# Designing a minibinder for a DUF86 domain-containing protein

The target is a DUF86 domain-containing protein, or possibly one domain of it. Its site is largely helical, with a hydrophobic patch beside a stretch of charged side chains.

Target sequence: MLLSNIELLNHILDEVSFVLNAVKGKEKDFVINDPVLSRAIIRSLEIIGEASAKVDPDFKLEHPEVEWRKMSNTRNRLIHDYFGVDYDIVWDIIISKLPDLEQAVKSIVSEK

Starting minibinder, 76 residues: GLTERQRRDRYLISRIVRYIEDVFDNADEDDDDERFEIYLRELEEFYRSEEIPVSPEDRRRIRDLLERLRRRLARR

Predicted starting complex, target first:
């Protein structure tokens, strides 16, 4: 069953809220060096990217305030080939991108 | 009983394991093996660690996933 654009956006919000709450009040080194928390966050970022990729192209064109391409390419941005995950990129996404994404998606969902 | 940190970690690990299980169950032969190599290493760490609190149910799920991931990656 295909999810609607709004259902996909709500899944994105759930994962963004999880990540932002999980890091609230914590320093970068605490988060990236926690073997369980860091991996849970990466999985949430993957979910966000996958949901973003499934949003209809026409819907994406209507909402250029969202960086659809960057979100849908999240796996490629996070992973070094043989070294695993680039935690500097993970932290940058959390701090500089997720708050704006949350605000934009909330605004879109509330317009319906 | 479990500490607050251990309860949260059990929840987070269950979340991770269920996601990996779902991704692998829906994967086909052309899916990205680099992702699965990362999952394999993460699950091995959770499975071998005596300090990371994994529920008995999730330990069984991890063991099953490790076997399936190893078979997939050995094909390449």
């Amino acid at each position: 069953m295909l999810l609607s654009n709004i259902e996909l956006l709500n899944h994105i919000l759930d994962e963004v809220s999880f990540v932002l709450n999980a890091v609230k009040g914590k320093e970068k080194d605490f988060v990236i060096n926690d073997p369980v928390l860091s991996r849970a966050i990466i999985r949430s970022l993957e979910i966000i990217g996958e949901a973003s990729a499934k949003v209809d192209p026409d819907f994406k064109l209507e909402h250029p305030e969202v960086e659809w391409r960057k979100m849908s390419n999240t796996r490629n941005r996070l992973i070094h080939d043989y070294f695993g995950v680039d935690y500097d990129i993970v932290w940058d996404i959390i701090i500089s991108k997720l708050p704006d994404l949350e605000q934009a998606v909330k605004s879109i969902v509330s317009e319906k | 009983g479990l500490t607050e940190r251990q309860r949260r970690d059990r929840y987070l690990i269950s979340r991770i394991v269920r996601y990996i299980e779902d991704v692998f169950d829906n994967a086909d032969e052309d899916d990205d093996d680099e992702r699965f190599e990362i999952y394999l290493r993460e699950l091995e760490e959770f499975y071998r660690s005596e300090e990371i609190p994994v529920s008995p149910e999730d330990r069984r799920r991890i063991r099953d996933l490790l076997e399936r991931l190893r078979r997939r990656l050995a094909r390449r």

On the target, Phe18, Val36, Leu37 and Ala40 form the patch, while Arg39, Arg43, Glu46 and Glu50 form the charged stretch. The binder's first helix crosses both, and its second helix lies mainly along the charged stretch.

All structures and outcomes here are predicted by a model, and none comes from an experiment. Each candidate is made from the running best, initially the starting design, and is compared with it. Edits always refer to binder residues.

## The two contact helices

What happens with Ile13Lys and Asp32Trp? The modelled interface deteriorates sharply. Binder Ile13, in the first helix, rests against target Val36, while binder Asp32 sits in a loop with no lasting contact. The candidate cannot be placed reliably on the target. Putting a charge against a hydrophobic side chain may be costly, but the tryptophan could also contribute.

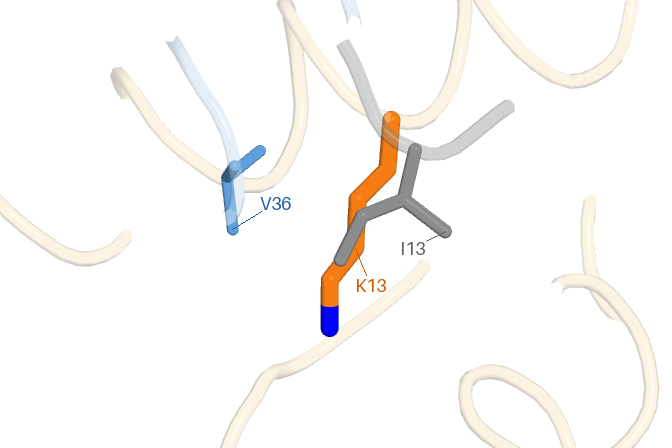
Ile13Lys beside target Val36, with the old side chain gray, the new one orange and the target blue. Here and below, any dashes link polar atoms that lie close in one sampled model; only those that persist from model to model count as bonds in the text.

How does shortening two second-helix side chains with Ile38Val and Glu42Asp fare? Predicted affinity rises, and this candidate becomes the running best. Binder Glu42 forms a salt bridge with target Arg43 alone, whereas Asp42 bridges both Arg39 and Arg43. Binder Val38 gives up the packing against target Ile79, which binder Arg35 takes over. The shorter acid plausibly fits the arginine pair better, though neither edit is tested alone.

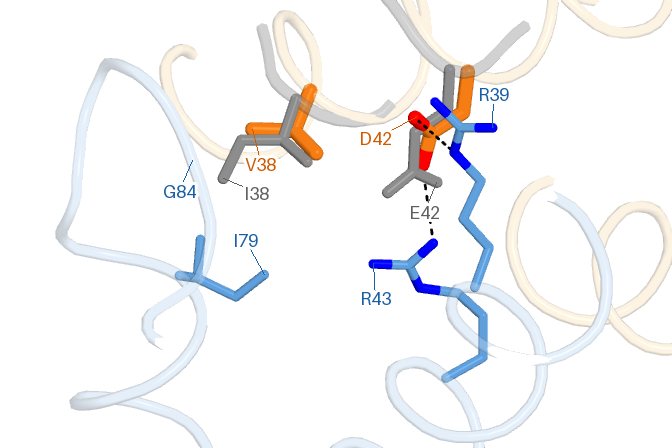
Glu42Asp and Ile38Val with target Arg39, Arg43 and Ile79.

What do Arg35Pro and Glu51Asn do? They are expected to hurt badly. In the second helix, binder Arg35 pairs with target Glu50 and leans on Ile79, while binder Glu51, in a loop, has no steady partner. Proline cannot form that salt bridge, but with no trustworthy model of the complex, the decline cannot be assigned to either edit.

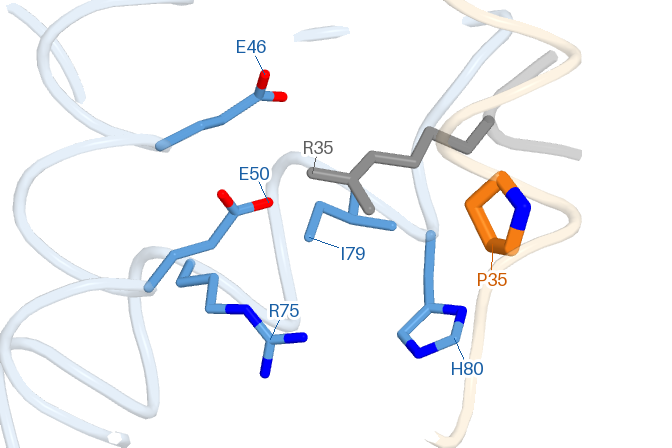
Arg35Pro with target Glu46, Glu50, Arg75 and Ile79.

Do Tyr19Phe, Glu34Asn and Glu37Asp change the picture? Predicted affinity stays about level, so the edits are not kept. Lacking a hydroxyl, binder Phe19 loses the hydrogen bond to target Glu50 but still lies against Arg43, Glu46 and Ile47. Binder Asn34 gains a hydrogen bond to target Asp81, and binder position 37 stays out of contact. The ring may matter more than its hydroxyl, or gains may offset losses.

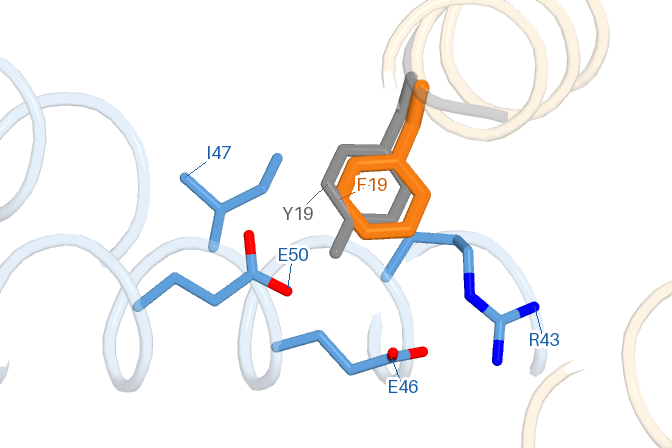
Tyr19Phe with target Arg43, Glu46, Ile47 and Glu50.

## In and around the hydrophobic patch

What follows from Asp9Gln, Glu37Arg and Glu50Pro? The modelled interface is about as good as before, and the running best stands. Binder Gln9 replaces a close approach of like charges with a hydrogen bond to target Asp34, and the other edited positions make no contact. That apparent gain may be offset by lost packing, including that of binder Ile52 against target Val36.

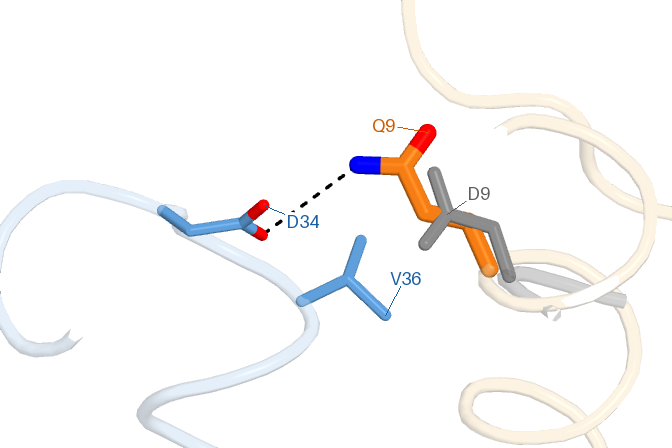
Asp9Gln with target Asp34 and Val36.

How does the binder respond to Arg41Lys, Glu45Asp and Phe46Ser? It is predicted to bind far more weakly. In its second helix, Glu45 pairs with target Arg39 and Phe46 presses against the same arginine, while binder Arg41 has no stable contact. No dependable bound arrangement emerges. Shortening the acid and removing the ring together may loosen the hold on target Arg39.

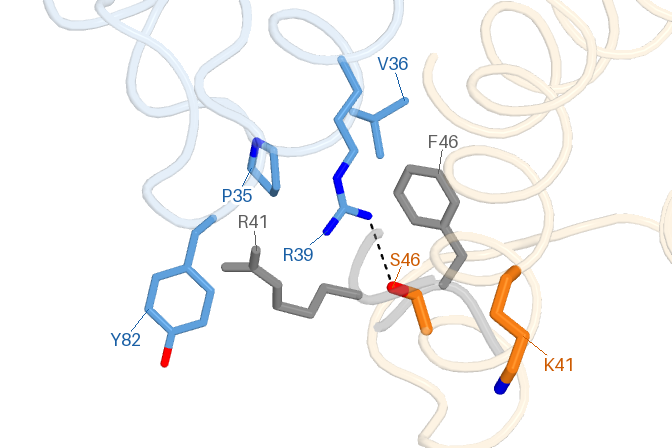
Phe46Ser and Arg41Lys with target Pro35, Val36, Arg39 and Tyr82.

What about Leu12Lys and Arg15Pro in the first helix? Predicted affinity falls steeply. Binder Leu12 nestles into the hydrophobic patch, and binder Arg15 pairs with target Glu15, lies against Phe18 and hydrogen-bonds to Ser44. The candidate's placement is too uncertain to read new contacts. A charge in the patch and a proline within the helix are both plausible causes.

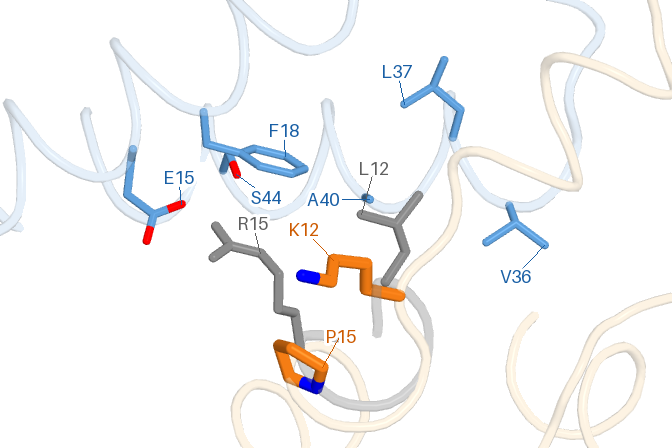
Leu12Lys and Arg15Pro, laid onto the earlier design's pose, with target Glu15, Phe18, Val36, Leu37, Ala40 and Ser44.

## The first helix and the margins of the interface

Do Asp32Pro and Glu37Arg make a difference? They are expected to make little, and are not carried forward. Neither binder position holds the target before or after. Nearby, binder Glu34 gains packing against target Asp81, while binder Arg35 loses it against target Ile79.

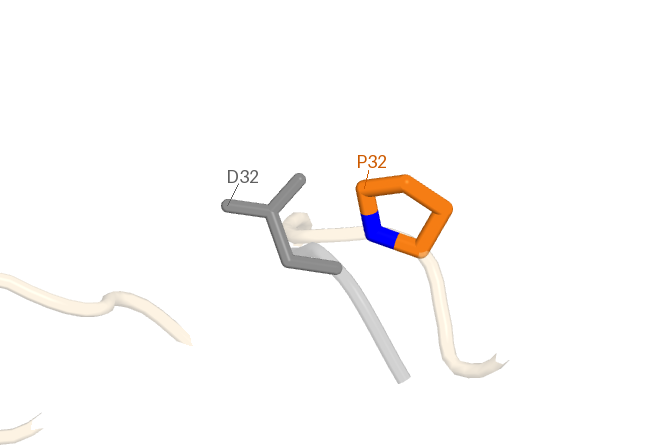
Asp32Pro, with no target residue close enough to draw.

Where do Ile13Arg and Ile20Thr lead? The modelled interface deteriorates severely. Binder Ile13 contacts target Val36, and binder Ile20 only grazes target Arg43. With both replaced, the model finds no convincing way to seat the binder. Lost hydrophobic character in the first helix may harm the interface, the binder's own fold or both.

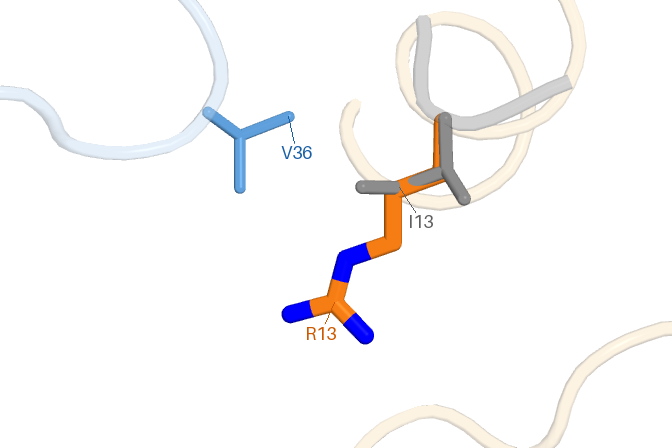
Ile13Arg beside target Val36.

What is the effect of Arg7Glu, Arg18Asn and Phe24Leu? The candidate is predicted to bind more tightly and becomes the running best. None of these first-helix positions makes a steady target contact before or after, so the contacts do not explain the gain. The more negative net charge or a change in the binder's own packing might play a part.

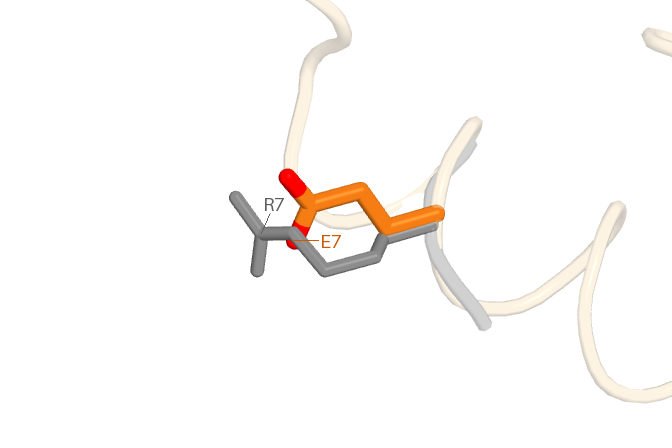
Arg7Glu, with no target residue near enough to show.

How do Glu37Arg and Arg76Gln fare? Predicted affinity barely moves, and neither edit is kept. Binder position 37, in the second helix, and position 76, at the chain's end, remain without a regular partner on the target.

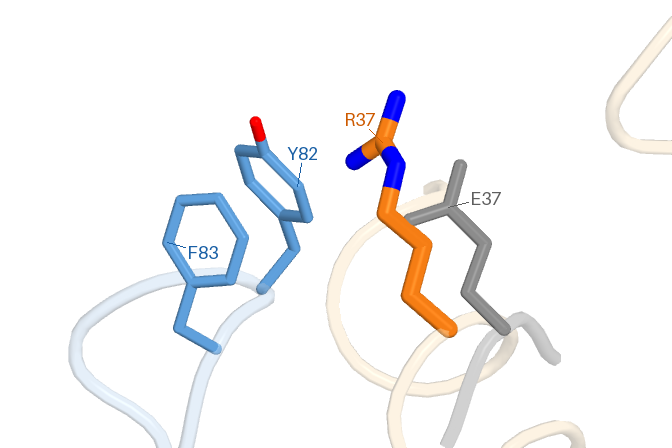
Glu37Arg with target Tyr82 and Phe83.

What comes of Ile13Gly and Arg15Asn? The pair is expected to hurt greatly. Glycine removes the side chain that meets target Val36 and tends to destabilize helices. Asparagine lacks the charge and reach with which binder Arg15 engages target Glu15, Phe18 and Ser44. Either loss could matter, but no reliable complex is available to show which.

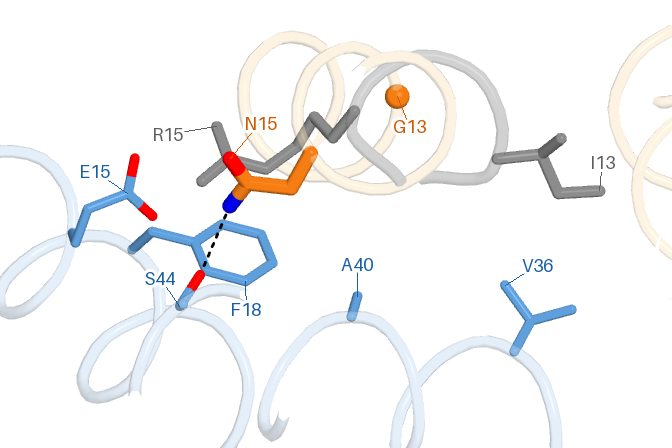
Arg15Asn and Ile13Gly with target Glu15, Phe18, Val36 and Ser44.

## The edge near target Glu50

Do Asp22Arg and Asp28Ser shift the outcome? The modelled interface holds about steady, leaving the running best in place. Neither original residue has a lasting target contact. The longer binder Arg22 merely brushes target Ile47 and Glu50, and binder Ser28, in a loop, stays clear.

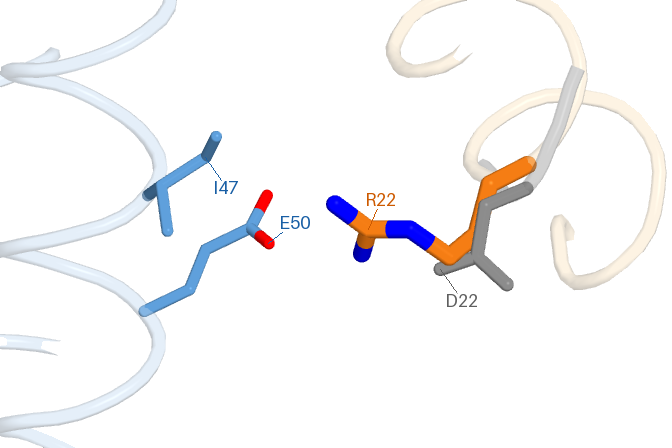
Asp22Arg with target Ile47 and Glu50.

What happens when Ile13Leu accompanies Arg35Asp? Predicted affinity falls a long way. Binder Leu13 still meets target Val36. Binder position 35 trades its salt bridge with target Glu50 for one with Arg75, previously a like-charged neighbour, and binder Tyr39 loses packing against target Glu46. These modest changes do not readily explain so large a decline, and the leucine's different shape cannot be ruled out.

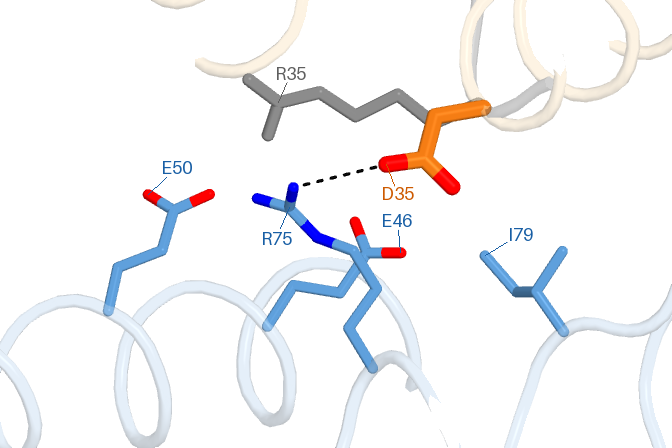
Arg35Asp with target Glu46, Glu50, Arg75 and Ile79.

And what of Asn26Arg, Arg35Pro and Glu37Arg? The candidate is predicted to bind about as tightly as the running best and is not adopted. Binder Pro35 loses the bridge to target Glu50 but settles against Arg75 and Ile79. Binder Arg26 forms a new bridge to that glutamate, while binder Arg37 makes no contact. Proline is thus tolerated here, unlike in the candidate that pairs it with Glu51Asn. The replacement bridge may compensate, although the two candidates differ elsewhere too.

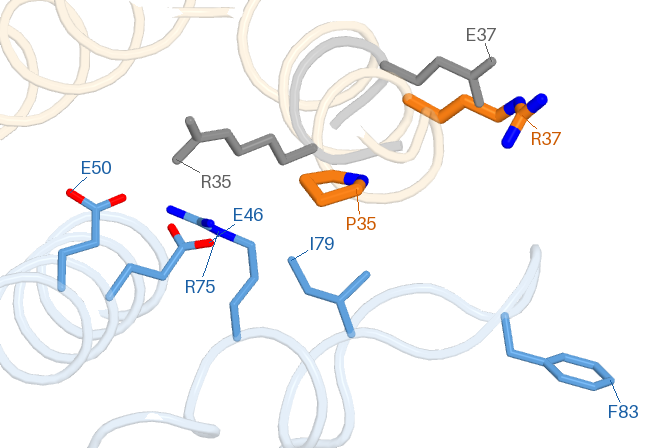
Arg35Pro and Glu37Arg with target Glu50, Arg75, Ile79 and Phe83.

## The patch and the charged stretch

How do Leu12Ile, Arg15Gln and Asp42Glu play out? The modelled interface deteriorates markedly. Binder Ile12 keeps target Phe18 and Val36 but no longer reaches Leu37 or Ala40. Binder Gln15 retains none of the arginine's contacts, and binder Glu42 loses the bridge to target Arg39. All three edits thin the interface, so they may share the cost.

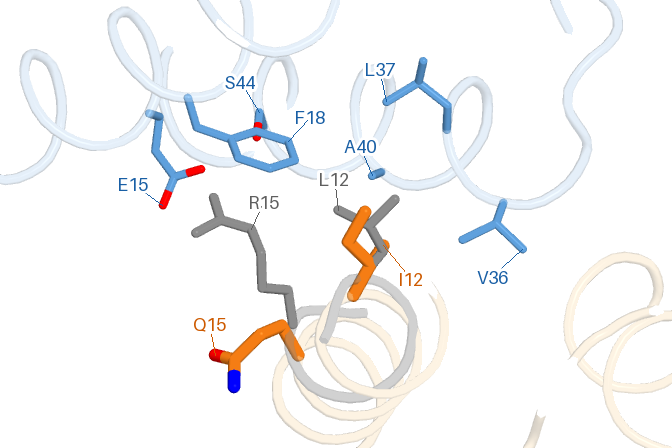
Leu12Ile and Arg15Gln with target Glu15, Phe18, Val36, Leu37, Ala40 and Ser44.

What do Asn26Arg, Glu67Arg and Arg76Gln bring? Predicted affinity is essentially unchanged, and so the running best stays. Binder Arg26 gains a salt bridge with target Glu50 but also approaches target Lys54, whose like charge may cancel the benefit. Binder positions 67 and 76 remain out of contact.

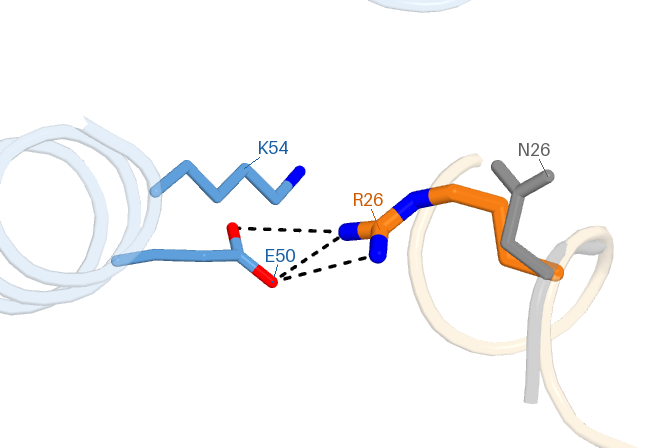
Asn26Arg with target Glu50 and Lys54.

How does a candidate with Arg8His, Leu12Phe and Asp42Glu compare? It is predicted to bind much more weakly. Binder His8 loses the arginine's salt bridge to target Asp34. Binder Phe12 still covers the patch, and binder Glu42 here bridges both target Arg39 and Arg43, but binder Arg15 loses its hydrogen bond to target Ser44. The missing bridge and crowding by the larger ring are possible causes, though no edit is isolated.

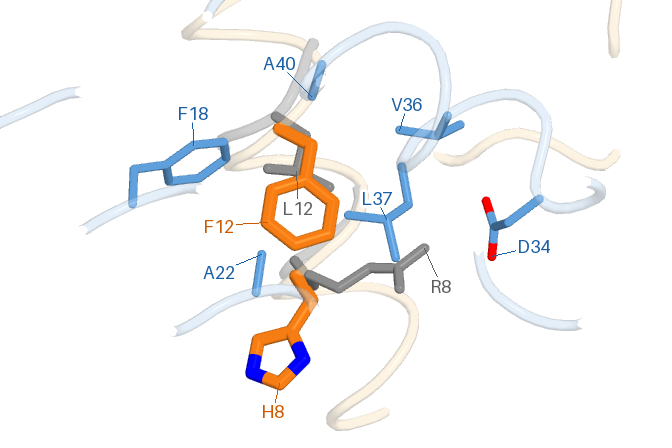
Leu12Phe and Arg8His with target Phe18, Asp34, Val36, Leu37 and Ala40.

## The whole interface

The best design overall carries Arg7Glu, Arg18Asn, Phe24Leu, Ile38Val and Glu42Asp. It is predicted to bind more tightly than the starting design, and its interface is modelled with confidence.

Its sequence: GLTERQERDRYLISRIVNYIEDVLDNADEDDDDERFEVYLRDLEEFYRSEEIPVSPEDRRRIRDLLERLRRRLARR

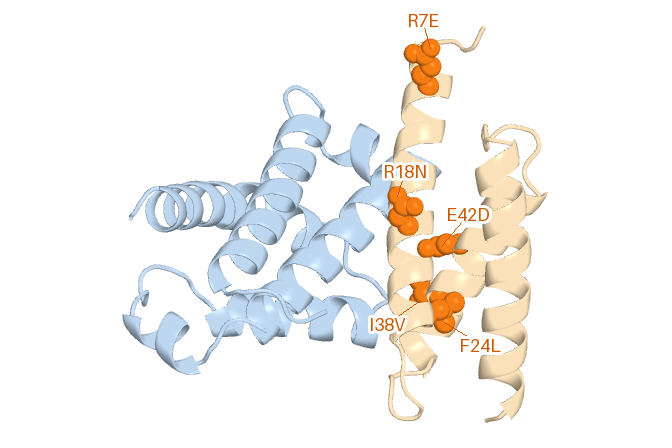
The final complex, with the target pale blue, the binder pale orange and side chains that differ from the start as orange spheres.

At the target's hydrophobic patch, the predictions favor aliphatic side chains: binder Leu12 at the center, with Ile13 and Ile16 alongside. Binder Arg5 and Arg8 pair with target Asp34, and binder Arg15 with target Glu15, suggesting that the rim suits long, positive side chains.

Along the charged stretch, the predictions favor acids and aromatic rings. Binder Asp42 pairs with target Arg39 and Arg43, supported by binder Glu45 and Phe46, while binder Tyr19 and Tyr39 lie against target Arg43 and Glu46. Phenylalanine appears tolerated at binder position 19. An arginine facing target Glu50, from binder position 35 or perhaps 26, looks useful, but having both brings no evident gain.

The predictions argue against charges or helix breakers facing the patch, shorter replacements for binder Arg8 or Arg15, and stripping the contacts around target Arg39. Even conservative edits at binder positions 12 and 13 appear only in candidates with much lower predicted affinity, though always alongside other changes. Positions away from the target generally offer more freedom, and editing them can raise predicted affinity without adding a contact.